# Fitting a nanobody to a DUF2249 protein

Our target is a DUF2249 domain-containing protein from Burkholderiales, possibly just one domain of it. The site combines a strand near its N-terminus, the face of a helix and nearby loops.

Target sequence: METEISLNACGLQPPEPMELVLEAISQLQPNQRLRMLIDREPRPLYRILDNNGFLHTTQERPDYLYEILIWHKT

Starting nanobody: EVQLVESGGGLVQPGRSLTLSCAASGFTVSTAWLGWYRQAPGKQRELVALISPYIITYADSVKGRFTISRDNAKNSIYLQMNSLRPEDTALYYCAKSDKRNINMPVGDVNYWGQGTQVTVSS

Folding the sequences together gives this model.
Amino acid sequence: METEISLNACGLQPPEPMELVLEAISQLQPNQRLRMLIDREPRPLYRILDNNGFLHTTQERPDYLYEILIWHKT
Amino acid sequence: EVQLVESGGGLVQPGRSLTLSCAASGFTVSTAWLGWYRQAPGKQRELVALISPYIITYADSVKGRFTISRDNAKNSIYLQMNSLRPEDTALYYCAKSDKRNINMPVGDVNYWGQGTQVTVSS
């Protein structure tokens, strides 16, 4: 069973978006993907993902939001 | 005292729509971790959709057809069920967890409603 989990971090001030995504990925199962919506690119997140066994894609939307998909490397 | 009261169930033909409602009391829905579960005869209760202040998720079997939403003024959550199929036939429960688990397993649920029956007849 594959589940996509949506996280809306728009309108939040640092460090809250980082805290939310880190909490979510700590609970993410191997067959799940997290879809994060945020209103600015969270560049510090990418190194954390790489170091902790996650992959991601980032898509910039026309409305200036960022959509980041995150899943386990394995 | 926390209470959850479901309504909106019924008998419908395949391809039709229903809206389930869950009226909550004893807490504020805007800060709560709430879900819709369903249980078909002879099956285990399963998560259908989850809503929290920042998280929404759907079971793969309902993604694209069902939508969970919240109305803070009415202190209620809803499940809009479109394109209903016979396999959606079940008793549907509103649930509240005091934990912040994005998977909201059945064992994490603290409060259940009494359920509302949805029957999709082919």

Residues are numbered sequentially along each chain, not by an antibody scheme. All structures and binding outcomes here are computed rather than measured.

At the start, the nanobody's CDR2 pairs with the target strand through backbone hydrogen bonds, while CDR3 meets the helix. Each step mutates the working design, meaning the best nanobody so far.

## Step 1: Trp33Tyr

Trp33, in CDR1, makes no steady contact with the target. Can Trp33Tyr be regarded as beneficial for binding?

Result: No, it is predicted to be inconsequential, so Trp33 stays. Tyrosine finds no steady partner either, which probably explains the indifference. Binder Ile102 loses contact with target Leu28 at no evident cost.

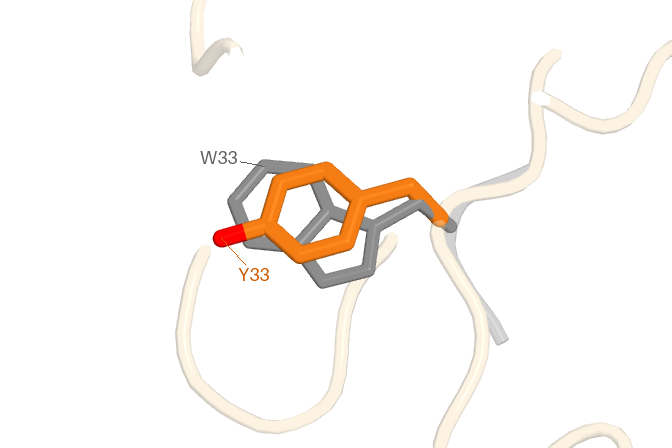
Trp33Tyr, with the old side chain gray and the new one orange; target residues, blue in close-ups, are too distant to appear here. Throughout, dashed lines are the polar contacts of just the one model drawn; a bond that most other predictions lack is treated as absent in the text.

## Step 2: Asn101Trp and Ile102Met

In CDR3, Asn101 grazes target Gln27. Ile102 rests against target Ile5, Ala24, Gln27 and Leu28, and its backbone hydrogen-bonds to that glutamine. Would Asn101Trp with Ile102Met bind better or worse than the working design?

Result: Far worse, by prediction, and we keep neither. No reliable bound arrangement emerges. Tryptophan may crowd the loop or methionine may fit poorly, but we cannot separate their effects.

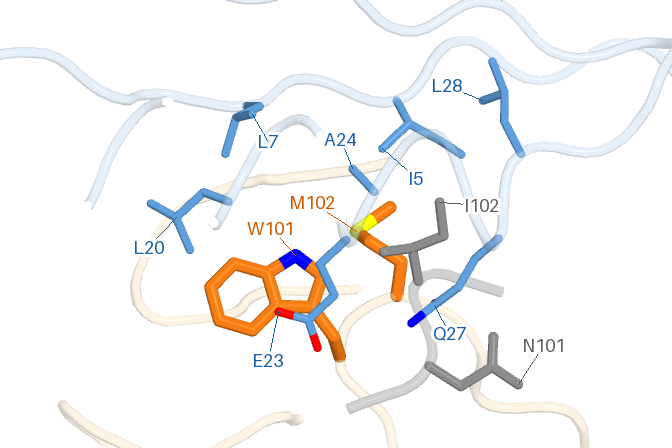
Asn101Trp and Ile102Met overlaid on the earlier pose, near target Ile5, Ala24, Gln27 and Leu28.

## Step 3: Thr57Ile

Thr57, in CDR2, leans on target Ile5. Suppose we can afford only variants that improve binding. Does Thr57Ile qualify?

Result: It doesn't; predicted binding falls sharply, and Thr57 stays. Isoleucine still touches target Ile5, but binder Ile102 loses target Ala24 and Leu28. The larger side chain may shift how the nanobody sits.

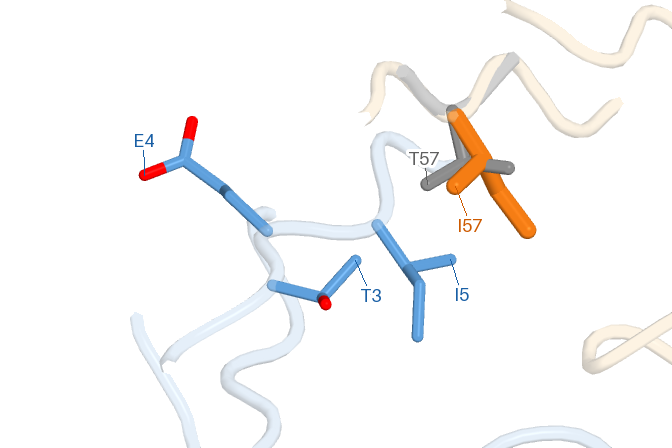
Thr57Ile beside target Thr3, Glu4 and Ile5.

## Step 4: Asn103Thr

Asn103, in CDR3, hydrogen-bonds to target Gln32 and the backbone of target Gln27. Is Asn103Thr beneficial?

Result: No, it is predicted to be highly detrimental and is dropped. The variant cannot be placed on the target with confidence. Threonine is polar too, but its hydroxyl probably cannot bridge both partners as the longer amide does.

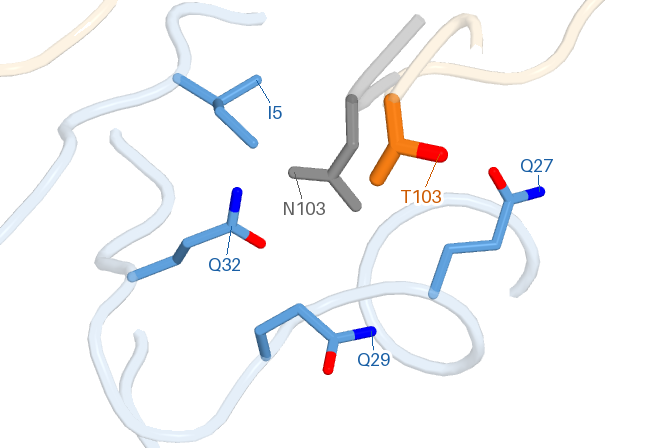
Asn103Thr with target Ile5, Gln27, Gln29 and Gln32.

## Step 5: Asn101Gly

Asn101 only brushes target Gln27. Would the Asn101Gly variant bind better or worse?

Result: Worse, as modelled, so we pass it over. Glycine also brushes target Gln27, but binder Arg100 loses its backbone hydrogen bond to that residue. Glycine's flexibility may loosen CDR3, so even a position with little contact can matter.

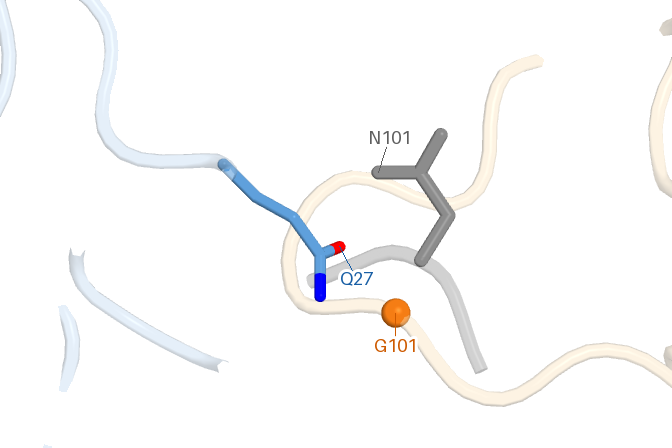
Asn101Gly beside target Gln27.

## Step 6: Asn103Leu

Asn103Leu puts a hydrocarbon of similar size in place of the amide that bonds to target Gln27 and Gln32. Does it earn a place in our budget?

Result: It doesn't; computed binding drops steeply, and Asn103 remains. No convincing complex forms, plausibly because leucine's side chain cannot make hydrogen bonds.

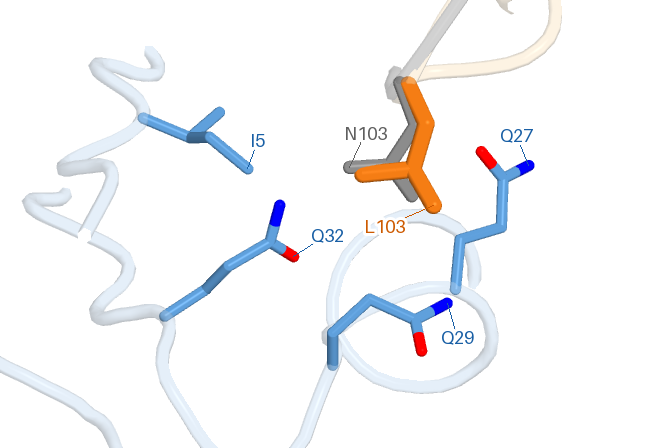
Asn103Leu overlaid on the earlier pose, with target Ile5, Gln27, Gln29 and Gln32.

## Step 7: Ile56Met

Ile56, in CDR2, pairs backbone to backbone with target Ser6. Can Ile56Met be regarded as beneficial?

Result: Yes, it is predicted to help, and Met56 joins the working design. The same backbone hydrogen bond persists and nothing new appears, so the contacts do not explain the gain.

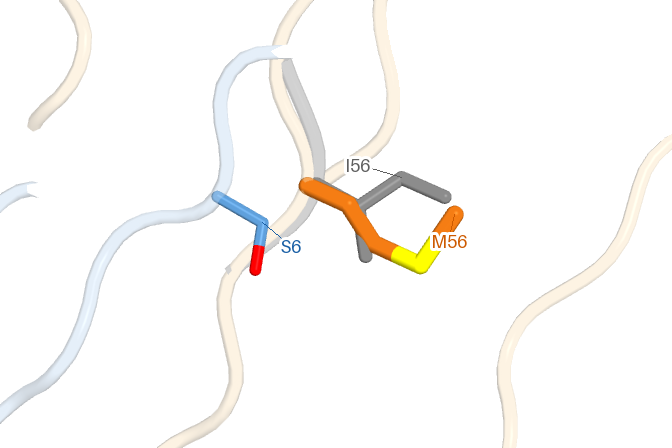
Ile56Met beside target Ser6.

## Step 8: Asn103Arg

Asn103Arg places a long, charged hydrogen-bond donor where asparagine meets target Gln27 and Gln32. Would it bind better or worse than the working design?

Result: Far worse in the prediction, with no dependable placement, so we discard it. Donating hydrogen bonds is apparently not enough; arginine is probably too long to reproduce the amide's geometry.

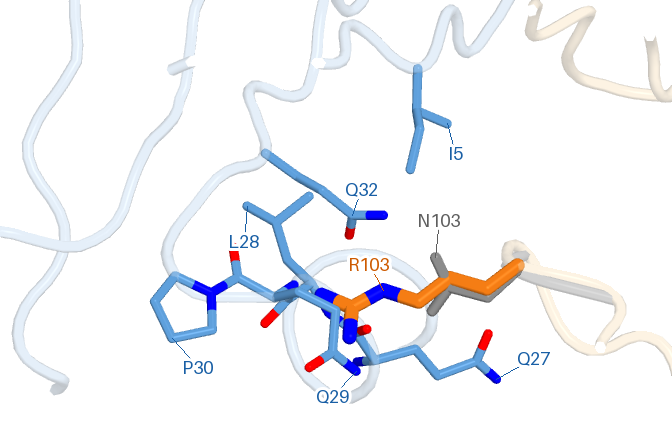
Asn103Arg overlaid on the earlier pose, near target Gln27, Leu28, Gln29 and Gln32.

## Step 9: Ile102Thr

Ile102 lies among target Ile5, Ala24, Gln27 and Leu28. Does Ile102Thr qualify as an improvement worth paying for?

Result: It doesn't; predicted binding falls a long way, and Ile102 stays. The bound arrangement becomes uncertain. A smaller, polar side chain likely covers this mostly hydrophobic patch poorly.

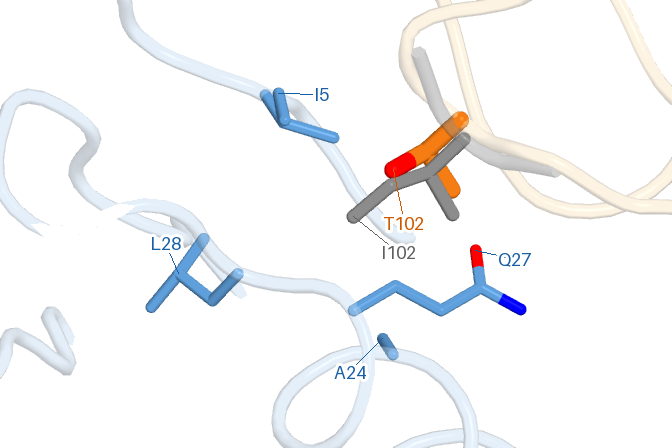
Ile102Thr overlaid on the earlier pose, with target Ile5, Ala24, Gln27 and Leu28.

## Step 10: Tyr54His

Tyr54, in CDR2, lies against target Leu12 and Leu20, hydrogen-bonds to target Glu16, and pairs its backbone with target Asn8. Is Tyr54His beneficial?

Result: Yes, modelled binding improves, and His54 is carried forward. It keeps the leucine contacts and backbone pairing, and trades the bond to target Glu16 for another to the backbone of target Asn8. The smaller ring may secure the strand pairing while still covering the leucines.

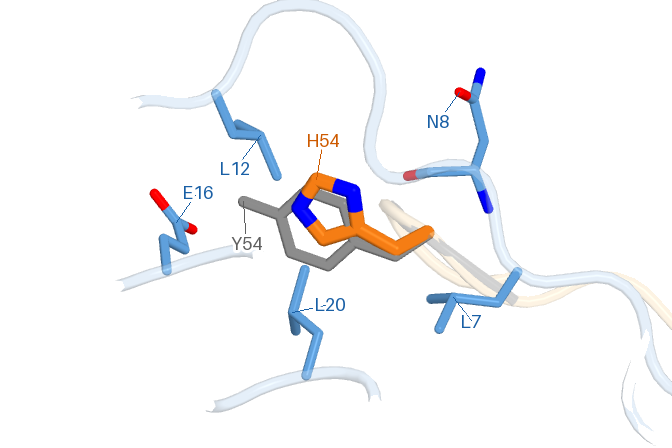
Tyr54His with target Leu7, Asn8, Leu12, Glu16 and Leu20.

## Step 11: Thr57Val

Thr57Val swaps a hydroxyl for a methyl on the side chain touching target Ile5. Would it bind better or worse?

Result: Neither; the prediction is about the same, and Thr57 stays. Valine keeps that contact, though binder Ile102 loses target Ala24. Together with step 3, this suggests that size matters more here than the hydroxyl.

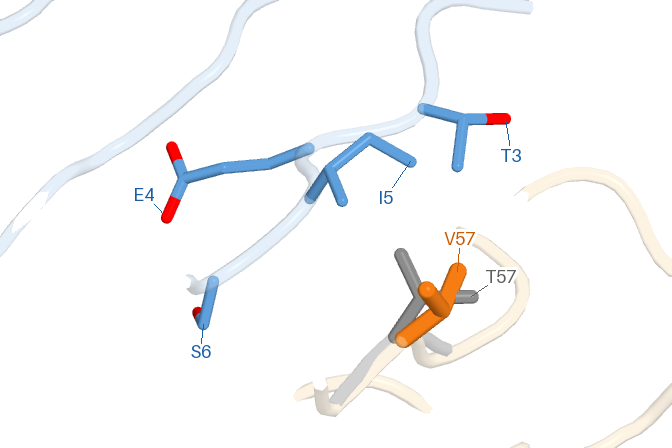
Thr57Val beside target Thr3, Glu4, Ile5 and Ser6.

## Step 12: His54Ile

His54 bonds to the backbone of target Asn8 and covers target Leu12 and Leu20. Does His54Ile qualify for our budget?

Result: It doesn't; expected binding is much weaker, so we keep His54. Isoleucine retains the backbone pairing and touches target Leu7 and Leu20, but loses target Leu12 and the side-chain bond to target Asn8. Since tyrosine also lacks that bond, a flat ring with a polar group may be what suits this spot.

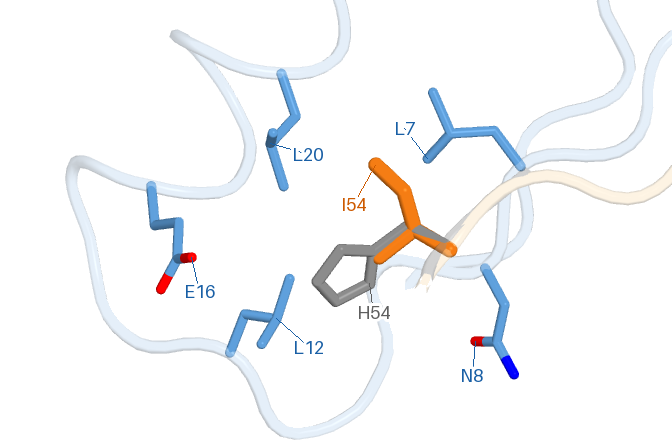
His54Ile with target Leu7, Asn8, Leu12, Glu16 and Leu20.

## Step 13: Met56Ile and Thr57Ile

Met56 pairs with target Ser6, and Thr57 touches target Ile5. Can Met56Ile with Thr57Ile be regarded as beneficial?

Result: No, the pair is predicted to be strongly detrimental and is set aside. Both local contacts survive, but binder Ile102 loses target Ile5 and Ala24, and binder Lys63 comes near the like charge of target Arg35. The outcome agrees with steps 3 and 7, where each isoleucine is the less favored option.

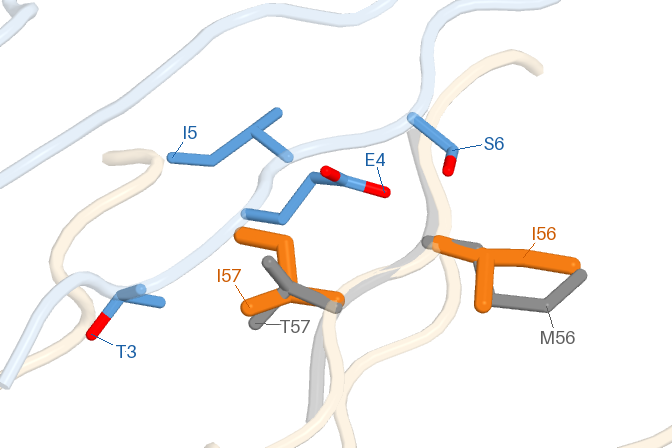
Met56Ile and Thr57Ile along target Thr3, Glu4, Ile5 and Ser6.

## Step 14: Ile102Thr

With His54 now in place, Ile102 still contacts target Ile5, Ala24, Gln27 and Leu28. Would Ile102Thr bind better or worse in this setting?

Result: Far worse, as computed, and Ile102 stays. This time we can see the contacts: threonine keeps the backbone bond to target Gln27 and adds a side-chain bond to it, but the packing disappears. Binder Arg100 loses its salt bridge to target Glu23, while binder Lys63 settles against target Glu4. The added hydrogen bond seems a poor exchange for hydrophobic burial.

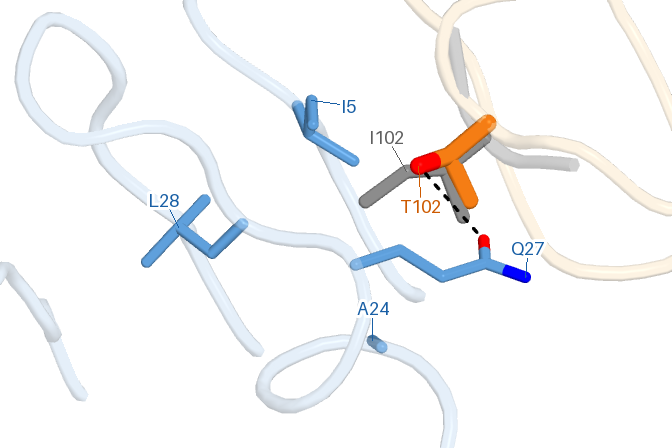
Ile102Thr with target Ile5, Ala24, Gln27 and Leu28.

## Step 15: Ile55Phe and Asn101Ser

Ile55, in CDR2, sits on target Ile5 and Leu7, while Asn101 skims target Gln27. Does Ile55Phe with Asn101Ser qualify for our budget?

Result: It qualifies; predicted binding goes up, and both are kept. Phe55 contacts target Leu7, Leu20 and Ala24, while Ser101 remains peripheral. Binder Arg100 gains packing against target Glu23, and binder Ile102 loses target Leu28. The ring's reach from strand to helix may help, but neither mutation is tested alone.

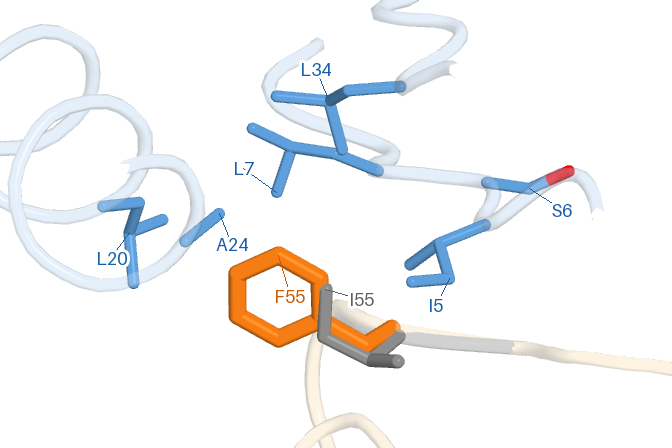
Ile55Phe among target Ile5, Leu7, Leu20, Ala24 and Leu34.

## Step 16: Arg100Val

Arg100, in CDR3, lies against target Glu23 and forms a salt bridge with it, while its backbone bonds to target Gln27. Is Arg100Val beneficial?

Result: No, it is predicted to do great harm, and Arg100 stays. Valine preserves the packing and backbone bond but has no charge, which points to the lost salt bridge as the likely cause.

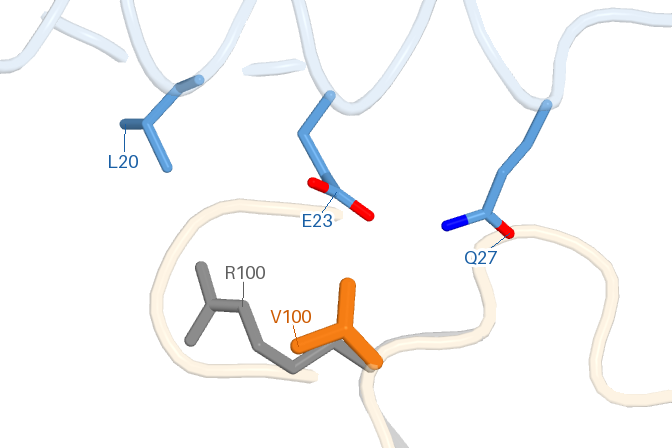
Arg100Val with target Leu20, Glu23 and Gln27.

## Step 17: Phe55Val and Tyr58Arg

Phe55 contacts target Leu7, Leu20 and Ala24, while Tyr58, also in CDR2, hardly reaches target Thr3 and Glu4. Would Phe55Val with Tyr58Arg bind better or worse?

Result: Neither; predicted binding is about the same, and the working design stands. Val55 makes only glancing contact with the strand, whereas Arg58 forms a salt bridge and a backbone pairing with target Glu4. Binder Thr57 also gains contact with target Thr3, and binder Asp60 pairs backbones with target Glu2. Gains along the strand may offset lost packing, though neither mutation is isolated.

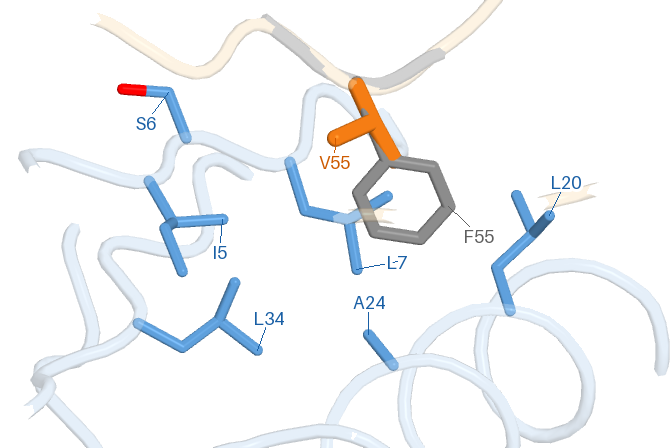
Phe55Val among target Ile5, Leu7, Leu20, Ala24 and Leu34.

## What does this target want?

The best design comes from step 15 and carries Tyr54His, Ile55Phe, Ile56Met and Asn101Ser. It is predicted to bind far better than the start, with a confidently modelled interface.

Final nanobody: EVQLVESGGGLVQPGRSLTLSCAASGFTVSTAWLGWYRQAPGKQRELVALISPHFMTYADSVKGRFTISRDNAKNSIYLQMNSLRPEDTALYYCAKSDKRSINMPVGDVNYWGQGTQVTVSS

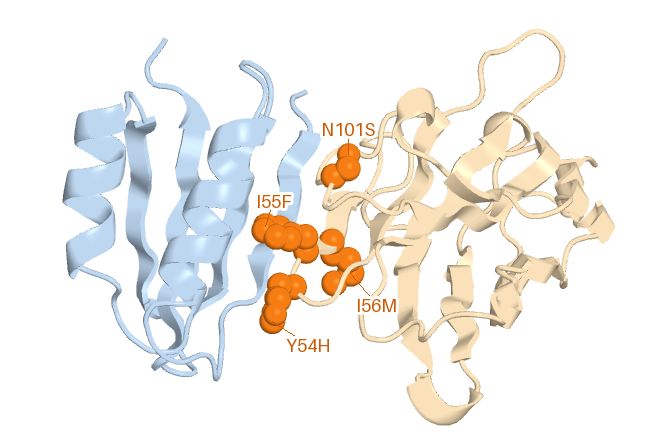
The final complex, with the target pale blue, the binder pale orange and the side chains that differ from the start as orange spheres.

In CDR2, the predictions favor backbone pairing with target Ser6 and Asn8, supported by well-fitted side chains. Binder position 54 prefers a polar ring, histidine above tyrosine. Position 56 prefers methionine for reasons the contacts leave open, and 57 suits a small threonine or valine. Isoleucine is disfavored at all three. Phe55 spans the hydrophobic surface between strand and helix, although its benefit is seen only together with Ser101.

In CDR3, the predictions favor a positive Arg100 opposite target Glu23, a hydrophobic Ile102 against target Ile5 and Ala24, and the short amide of Asn103 bonding to target Gln27 and Gln32. They argue against removing the charge at 100, putting glycine at 101, making 102 small and polar, or replacing Asn103 with threonine, leucine or arginine.